Biochemist: The target is an N-acetyltransferase from Vibrio, with this sequence: MEFIVFEESDYAQLIDWIDSKELNYLWGGPAYEYPLSHSQIKRHCAQESVFPFLARHEGQSVGFIELYRASPSEFRVCRVFIASEFRGLGLAQEMVRLATEKAHVEFNANLLTLNVFSHNGSAIKCYENLGFVTTSTQVGDREFEEKVWELSTMEKRL

The starting minibinder is: MTEEEYERLYEEMMSLVRQLMESTDPDEEYRLLIQIMELFERLSEYDPDNFLNFTSVLEYFLSRR

In silico complex, binder last:
Amino acid sequence: MEFIVFEESDYAQLIDWIDSKELNYLWGGPAYEYPLSHSQIKRHCAQESVFPFLARHEGQSVGFIELYRASPSEFRVCRVFIASEFRGLGLAQEMVRLATEKAHVEFNANLLTLNVFSHNGSAIKCYENLGFVTTSTQVGDREFEEKVWELSTMEKRL
Amino acid sequence: MTEEEYERLYEEMMSLVRQLMESTDPDEEYRLLIQIMELFERLSEYDPDNFLNFTSVLEYFLSRR
């Protein structure tokens, strides 16, 4: 897997991947509005705290990941995406591993953080395999059918 | 789970996401989020690469508080 800086020539690929308002909401959150546009990506990526990367495999773009610098030595893993034709191959885990290494080696990071729904056991297992540990859980203040949402914050010290 | 069942549940989840985006009722939003999370668990077992990170959803939900 090649792991490269996401550049303006790659914006069209991301726009093609994020092809519905629902996916844009889930993936992009408050940073983006649907339809995703070249100008939106340019504006977001121009921020000094935003470090976007593209994953390639054998000359094909397979995924996107964003690192957000929350402090001089702390980065947050955000906006992870694997193209549908490349799923089921463990490429999301490999991409996060390479992003972790880049943050440590090139940005001198000593802490990576991320948030994940506690019910997403497969993602938690994946992050645990990469050396992340759950450090806190946030629980919703309401119930539906005796259920609450739970959000796990996971951290990896580098 | 079969690929056909995965696709059906994925579309069901996206329909719930659309309803969440359009909702202004906090009780409805909470119900929808719970239902979406339950589908996440099932769908992520079949396709982990698709559901590794929804940090942006959480940022968006929290920003509406």

Structural biologist: Every structure here is predicted, and every effect comes from comparing computed interfaces rather than from measurement.

Biochemist: What does Ile34Trp do in the binder's second helix?

Structural biologist: Predicted affinity hardly moves, so the starting design remains our reference. Isoleucine lies against the target's Phe144, Lys147, Val148 and Trp149. Tryptophan keeps these neighbors and reaches target His119, but contacts lost elsewhere, including binder Phe40 with target Phe117, may offset that addition.

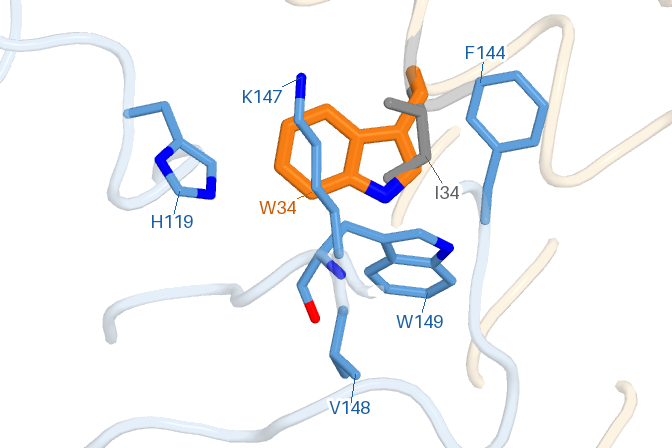
Ile34Trp, with the old side chain gray, the new one orange, and target residues including His119, Phe144 and Trp149 blue. In every panel, a dashed line is a polar contact in that particular model; a bond that most other predictions lack is treated as absent in the text.

Biochemist: And Asp49Glu, in the third helix?

Structural biologist: It is computed to be neutral, and the reference stays. Aspartate hydrogen-bonds to the target backbone at Gly88, Leu89, Gly90 and Ala92. Glutamate does much the same, with target Leu91 replacing Gly90 as a partner. This loop seems to accommodate a carboxylate on either length of side chain.

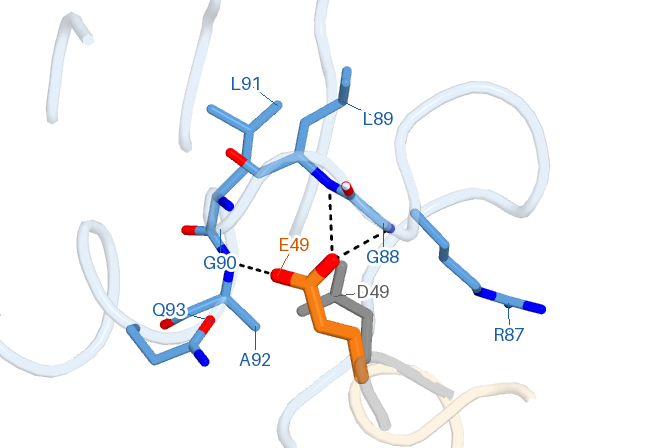
Asp49Glu beside the target stretch from Arg87 to Gln93.

Biochemist: What about Asp47Ser, in the loop just before that helix?

Structural biologist: That is a predicted loss, so aspartate stays. It rests against target Arg87, which serine only grazes, and binder Asp49 also loses its hydrogen bond to target Ala92. Removing a negative charge beside an arginine plausibly loosens this whole patch.

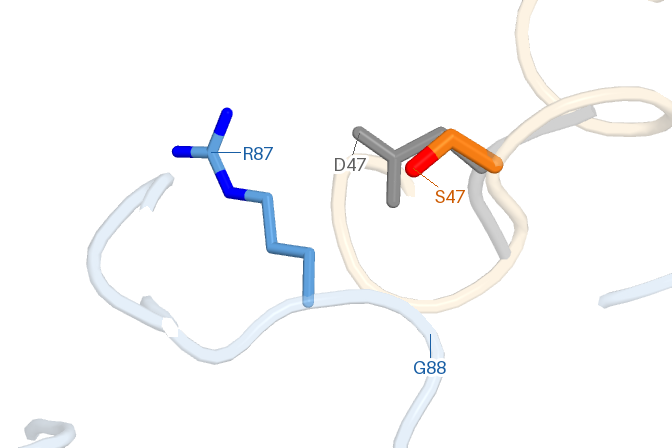
Asp47Ser with target Arg87 and Gly88.

Biochemist: How does Leu52Arg fare in the third helix?

Structural biologist: Predicted affinity falls, and we keep leucine. It nestles among the target's Ala92, Ala123, Cys126 and Tyr127, and its backbone hydrogen-bonds to that tyrosine. Arginine retains only the packing against Tyr127. A long, charged side chain probably suits this largely nonpolar pocket poorly.

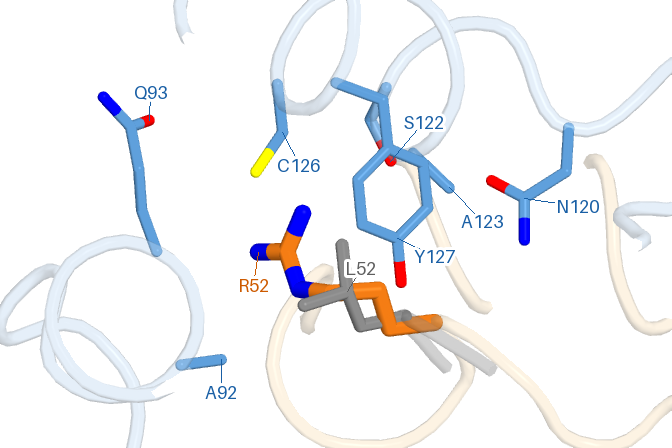
Leu52Arg among target Ala92, Ala123, Cys126 and Tyr127.

Biochemist: What happens with Arg31Leu, in the second helix?

Structural biologist: The prediction is about level, so the change isn't adopted. Arginine leans on target Phe144, whereas leucine merely brushes Glu145. Binder Ile34 also loses touch with Phe144, while binder Tyr30 gains a hydrogen bond to the backbone of target Lys147, perhaps compensating.

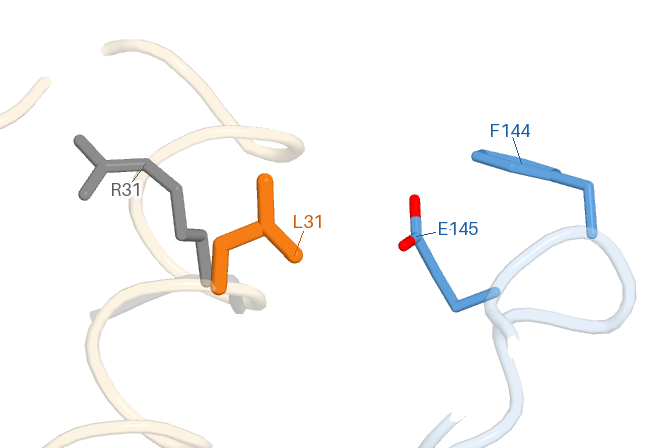
Arg31Leu near target Phe144 and Glu145.

Biochemist: And Arg65Val, at the binder's C-terminus?

Structural biologist: No real difference is expected, and the reference stands. Arginine forms a salt bridge with target Asp141, while valine finds no lasting partner. An ion pair at a chain end may be too mobile and solvated to contribute much.

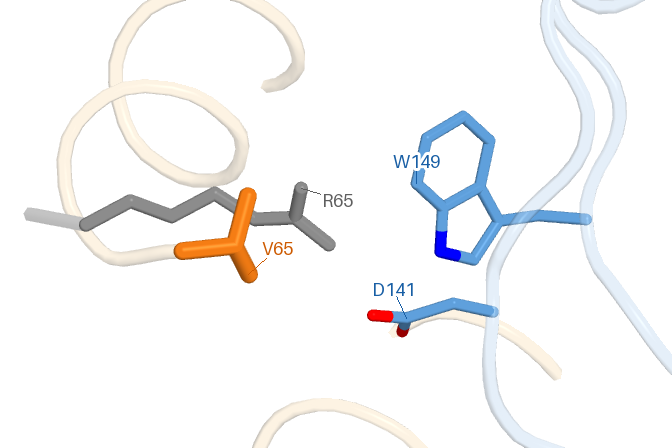
Arg65Val with target Asp141 and Trp149.

Biochemist: What does Asn53Gly do in the third helix?

Structural biologist: It gives a predicted gain and becomes the reference. Asparagine hydrogen-bonds to the backbone of target Arg79 and contacts Val80; glycine scarcely reaches either. Binder Thr55 also loses its hydrogen bond to target Asn115. The contacts don't explain the gain, though removing the side chain might relieve crowding.

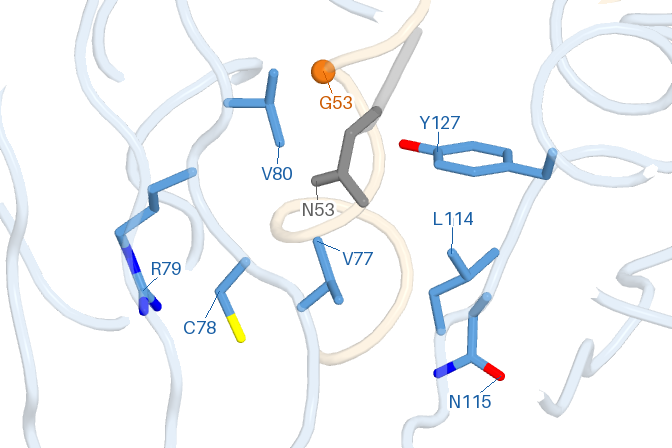
Asn53Gly with target residues including Arg79, Val80 and Asn115.

Biochemist: With Gly53 in place, how about Glu38Tyr in the second helix?

Structural biologist: Predicted affinity holds steady, so glutamate remains. Its salt bridge to target Lys147 gives way to a tyrosine that lies against both Lys147 and His119 and hydrogen-bonds to the histidine. It looks like an even trade.

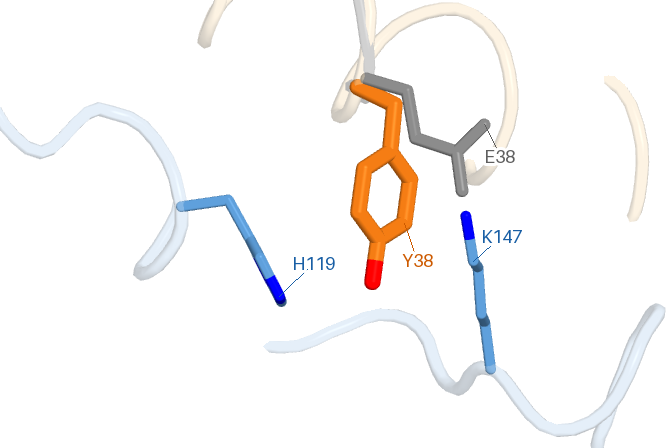
Glu38Tyr beside target His119 and Lys147.

Biochemist: And Tyr30Asn, earlier in that helix?

Structural biologist: This is expected to help, and it joins Gly53 in the reference. Tyrosine lies against the target's Gly140, Arg142 and Trp149. Asparagine stays in contact with Arg142 and hydrogen-bonds to its backbone and to Trp149, so a compact amide may suit this loop better than a bulky ring. Farther away, binder Asp47 gains a salt bridge with target Arg87, while binder Asp49 loses some hydrogen bonding, so the cause may not be purely local.

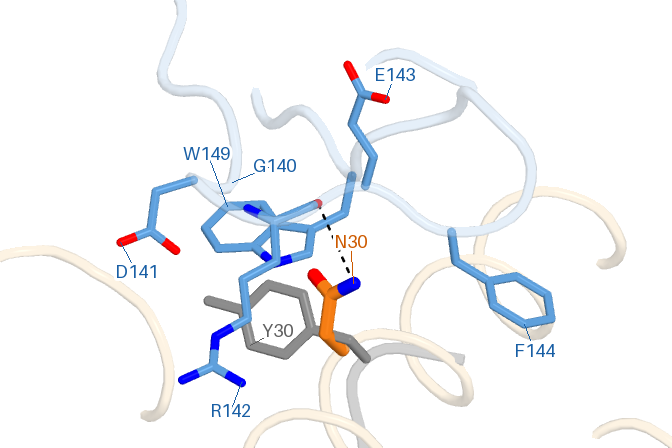
Tyr30Asn with target residues including Gly140, Arg142 and Trp149.

Biochemist: What comes of Ser44Tyr, toward the end of the second helix?

Structural biologist: It is computed to be unfavorable, so serine stays. Ser44 hydrogen-bonds to target Asn120 and, through its backbone, to Ser122. Tyrosine replaces those bonds with packing against both residues and Ala123, and binder Phe51 loses its backbone hydrogen bond to target Asn120. The ring probably disrupts a close polar fit.

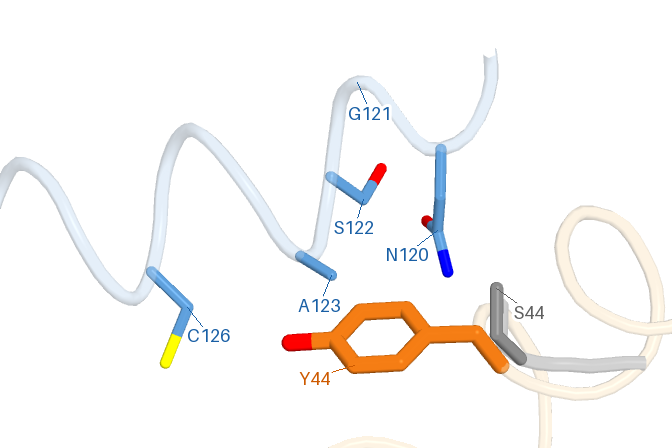
Ser44Tyr near target Asn120, Ser122 and Ala123.

Biochemist: How about Met37Ala, midway along that helix?

Structural biologist: There is neither a predicted gain nor a loss, and methionine is kept. It touches the target's His119 and Trp149, while alanine touches Phe117 and His119. The long side chain appears dispensable here.

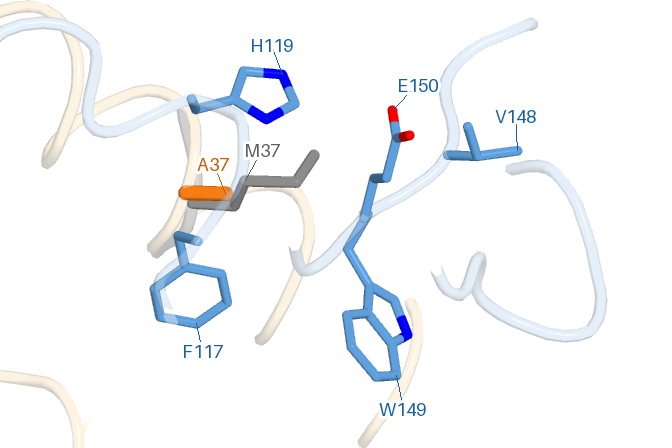
Met37Ala with target Phe117, His119 and Trp149.

Biochemist: What does Ser56Tyr do in the fourth helix?

Structural biologist: Predicted affinity drops, so the variant is set aside. In the reference, serine hydrogen-bonds to the backbone of target Arg79. Tyrosine bonds to that arginine's side chain instead and spreads over the target's Gly28 to Pro30, Arg76 and Cys78. However, the backbone hydrogen bond between binder Val57 and target Leu26 disappears, suggesting that the extra bulk unseats the helix.

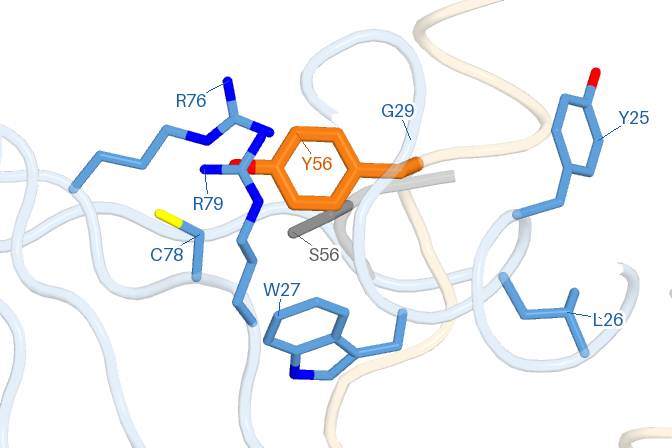
Ser56Tyr with target residues including Leu26, Gly29, Arg76 and Arg79.

Biochemist: And Ser56Ala at the same position?

Structural biologist: That is also expected to hurt, and serine remains. Alanine has no hydroxyl to bond with target Arg79 and only skims the target from Leu26 to Pro30. Binder Val57 again loses its bond to target Leu26. Since both a larger and a smaller residue do worse, serine's short polar reach is probably what matters.

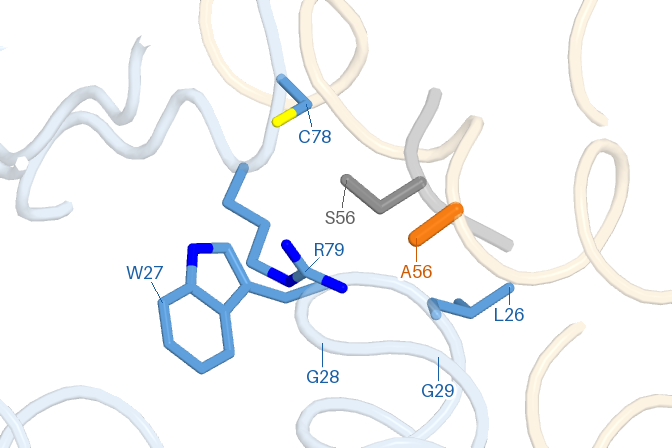
Ser56Ala near target Leu26, Trp27, Gly28 and Arg79.

Biochemist: What about Met14Leu, in the first helix?

Structural biologist: The result is a predicted loss, leaving the reference as it is. Methionine spans the target's Glu22 and Leu26, but leucine contacts only Glu22, and the bond from binder Val57 to target Leu26 goes too. The shorter, branched side chain may lack the necessary reach.

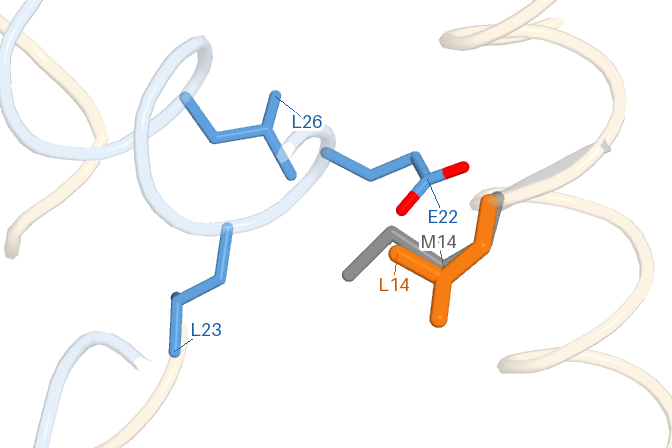
Met14Leu beside target Glu22, Leu23 and Leu26.

Biochemist: How does Leu58Gly fare in the fourth helix?

Structural biologist: Predicted affinity rises, and Gly58 enters the reference alongside Asn30 and Gly53. Leucine contacts the target's Asn115, Val116, Phe117 and Leu151, while glycine only brushes Phe117 and Leu151. Elsewhere, binder Thr55 now meets target Val116, binder Phe40 meets target Leu26, and binder Glu41 forms a backbone hydrogen bond with target His119. Some second-helix packing against target Phe117 and Trp149 is lost. Removing the leucine may let the binder settle into a better overall position.

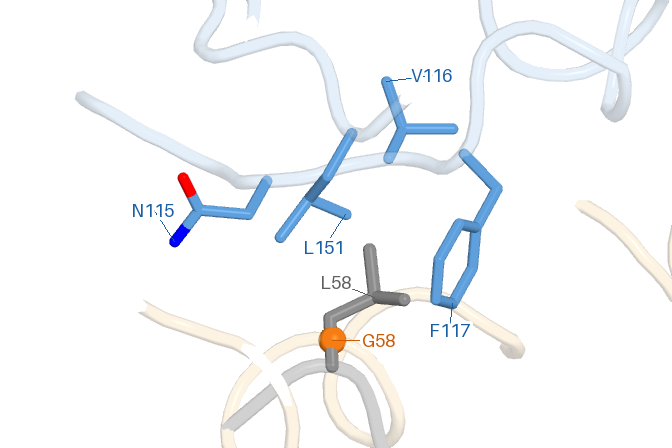
Leu58Gly with target Asn115, Val116, Phe117 and Leu151.

Biochemist: On that reference, what does Ile34Met do in the second helix?

Structural biologist: The computed effect is negligible, so isoleucine stays. Methionine keeps the target's Lys147 and Val148 and exchanges Phe144 for Trp149, while binder Asp27 and Asn30 lose their polar links to target Arg142. As with tryptophan earlier, the position seems to tolerate a different hydrophobic shape without benefiting.

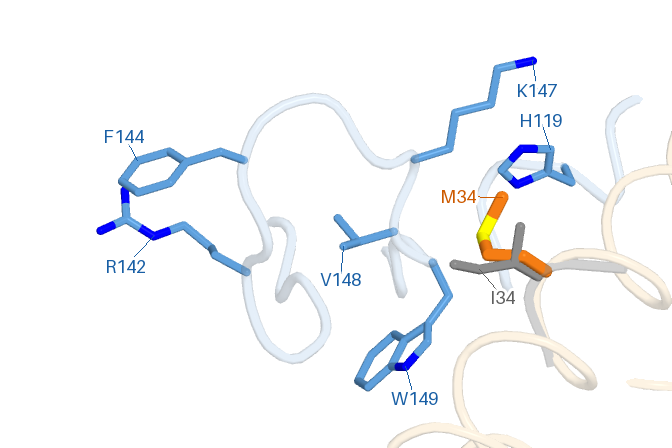
Ile34Met among target Phe144, Lys147, Val148 and Trp149.

Biochemist: And Met37Phe, a turn farther along?

Structural biologist: Predicted affinity is essentially unchanged, as is the reference. Phenylalanine keeps methionine's contacts with target Phe117 and His119 and adds Trp149, but binder Asp27 and Asn30 let go of target Arg142. With alanine also neutral, size seems to matter little here.

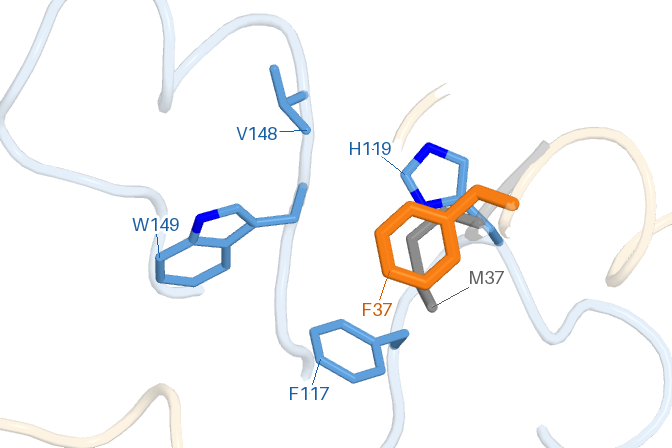
Met37Phe beside target Phe117, His119 and Trp149.

Biochemist: What happens with Asp49Phe, in the third helix?

Structural biologist: It brings a large predicted loss, and aspartate is retained. In the reference, Asp49 sits against the target's Arg87 and Ala92 and hydrogen-bonds to the Gly88 backbone. The phenyl ring cannot make that bond and lies against target Gly88 and Gln93 instead. The backbone bonds from binder Glu41 and Val57 to target His119 and Leu26 also vanish. Given that glutamate is tolerated, the carboxylate probably anchors the binder on this loop.

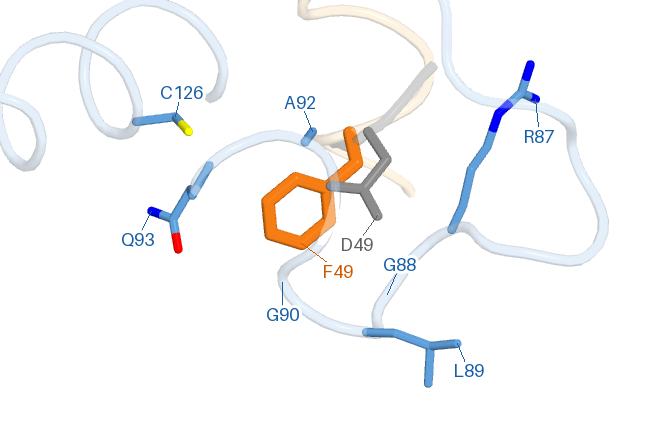
Asp49Phe with target residues including Arg87, Gly88, Ala92 and Gln93.

Biochemist: Which design comes out best overall?

Structural biologist: The one carrying Tyr30Asn/Asn53Gly/Leu58Gly, with a large predicted gain over the start and a confidently modelled interface. Its sequence is: MTEEEYERLYEEMMSLVRQLMESTDPDEENRLLIQIMELFERLSEYDPDNFLGFTSVGEYFLSRR

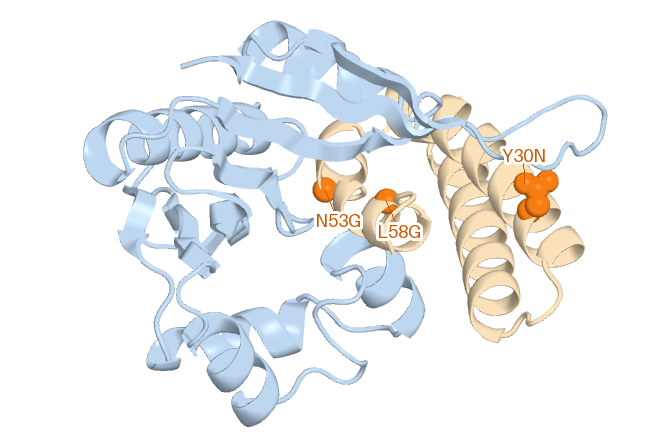
The final complex, with the target pale blue, the binder pale orange, and the changes Tyr30Asn/Asn53Gly/Leu58Gly as orange spheres.

Biochemist: So what does this target want from a binder?

Structural biologist: The predictions favor a carboxylate at binder position 49 for the target backbone around Gly88, supported by Asp47 beside target Arg87. They favor leucine at 52 for the nonpolar pocket by target Tyr127, and methionine at 14 to reach target Leu26. Small hydrogen-bonding residues suit the polar sites: binder Asn30 by target Arg142, Ser44 by target Ser122, and Ser56 by target Arg79. Glycine is preferred to the original residues at 53 and 58, possibly because the binder needs room there.

Binder positions 31, 34, 37, 38 and 65 tolerate the replacements tried. The predictions argue against aromatic rings at 44, 56 and especially 49, arginine at 52, leucine at 14, and removing the charge at 47 or the hydroxyl at 56. The backbone bond between binder Val57 and target Leu26 also looks worth preserving, since it disappears in several unfavorable variants. Overall, they favor well-placed polar groups and a close fit over added bulk.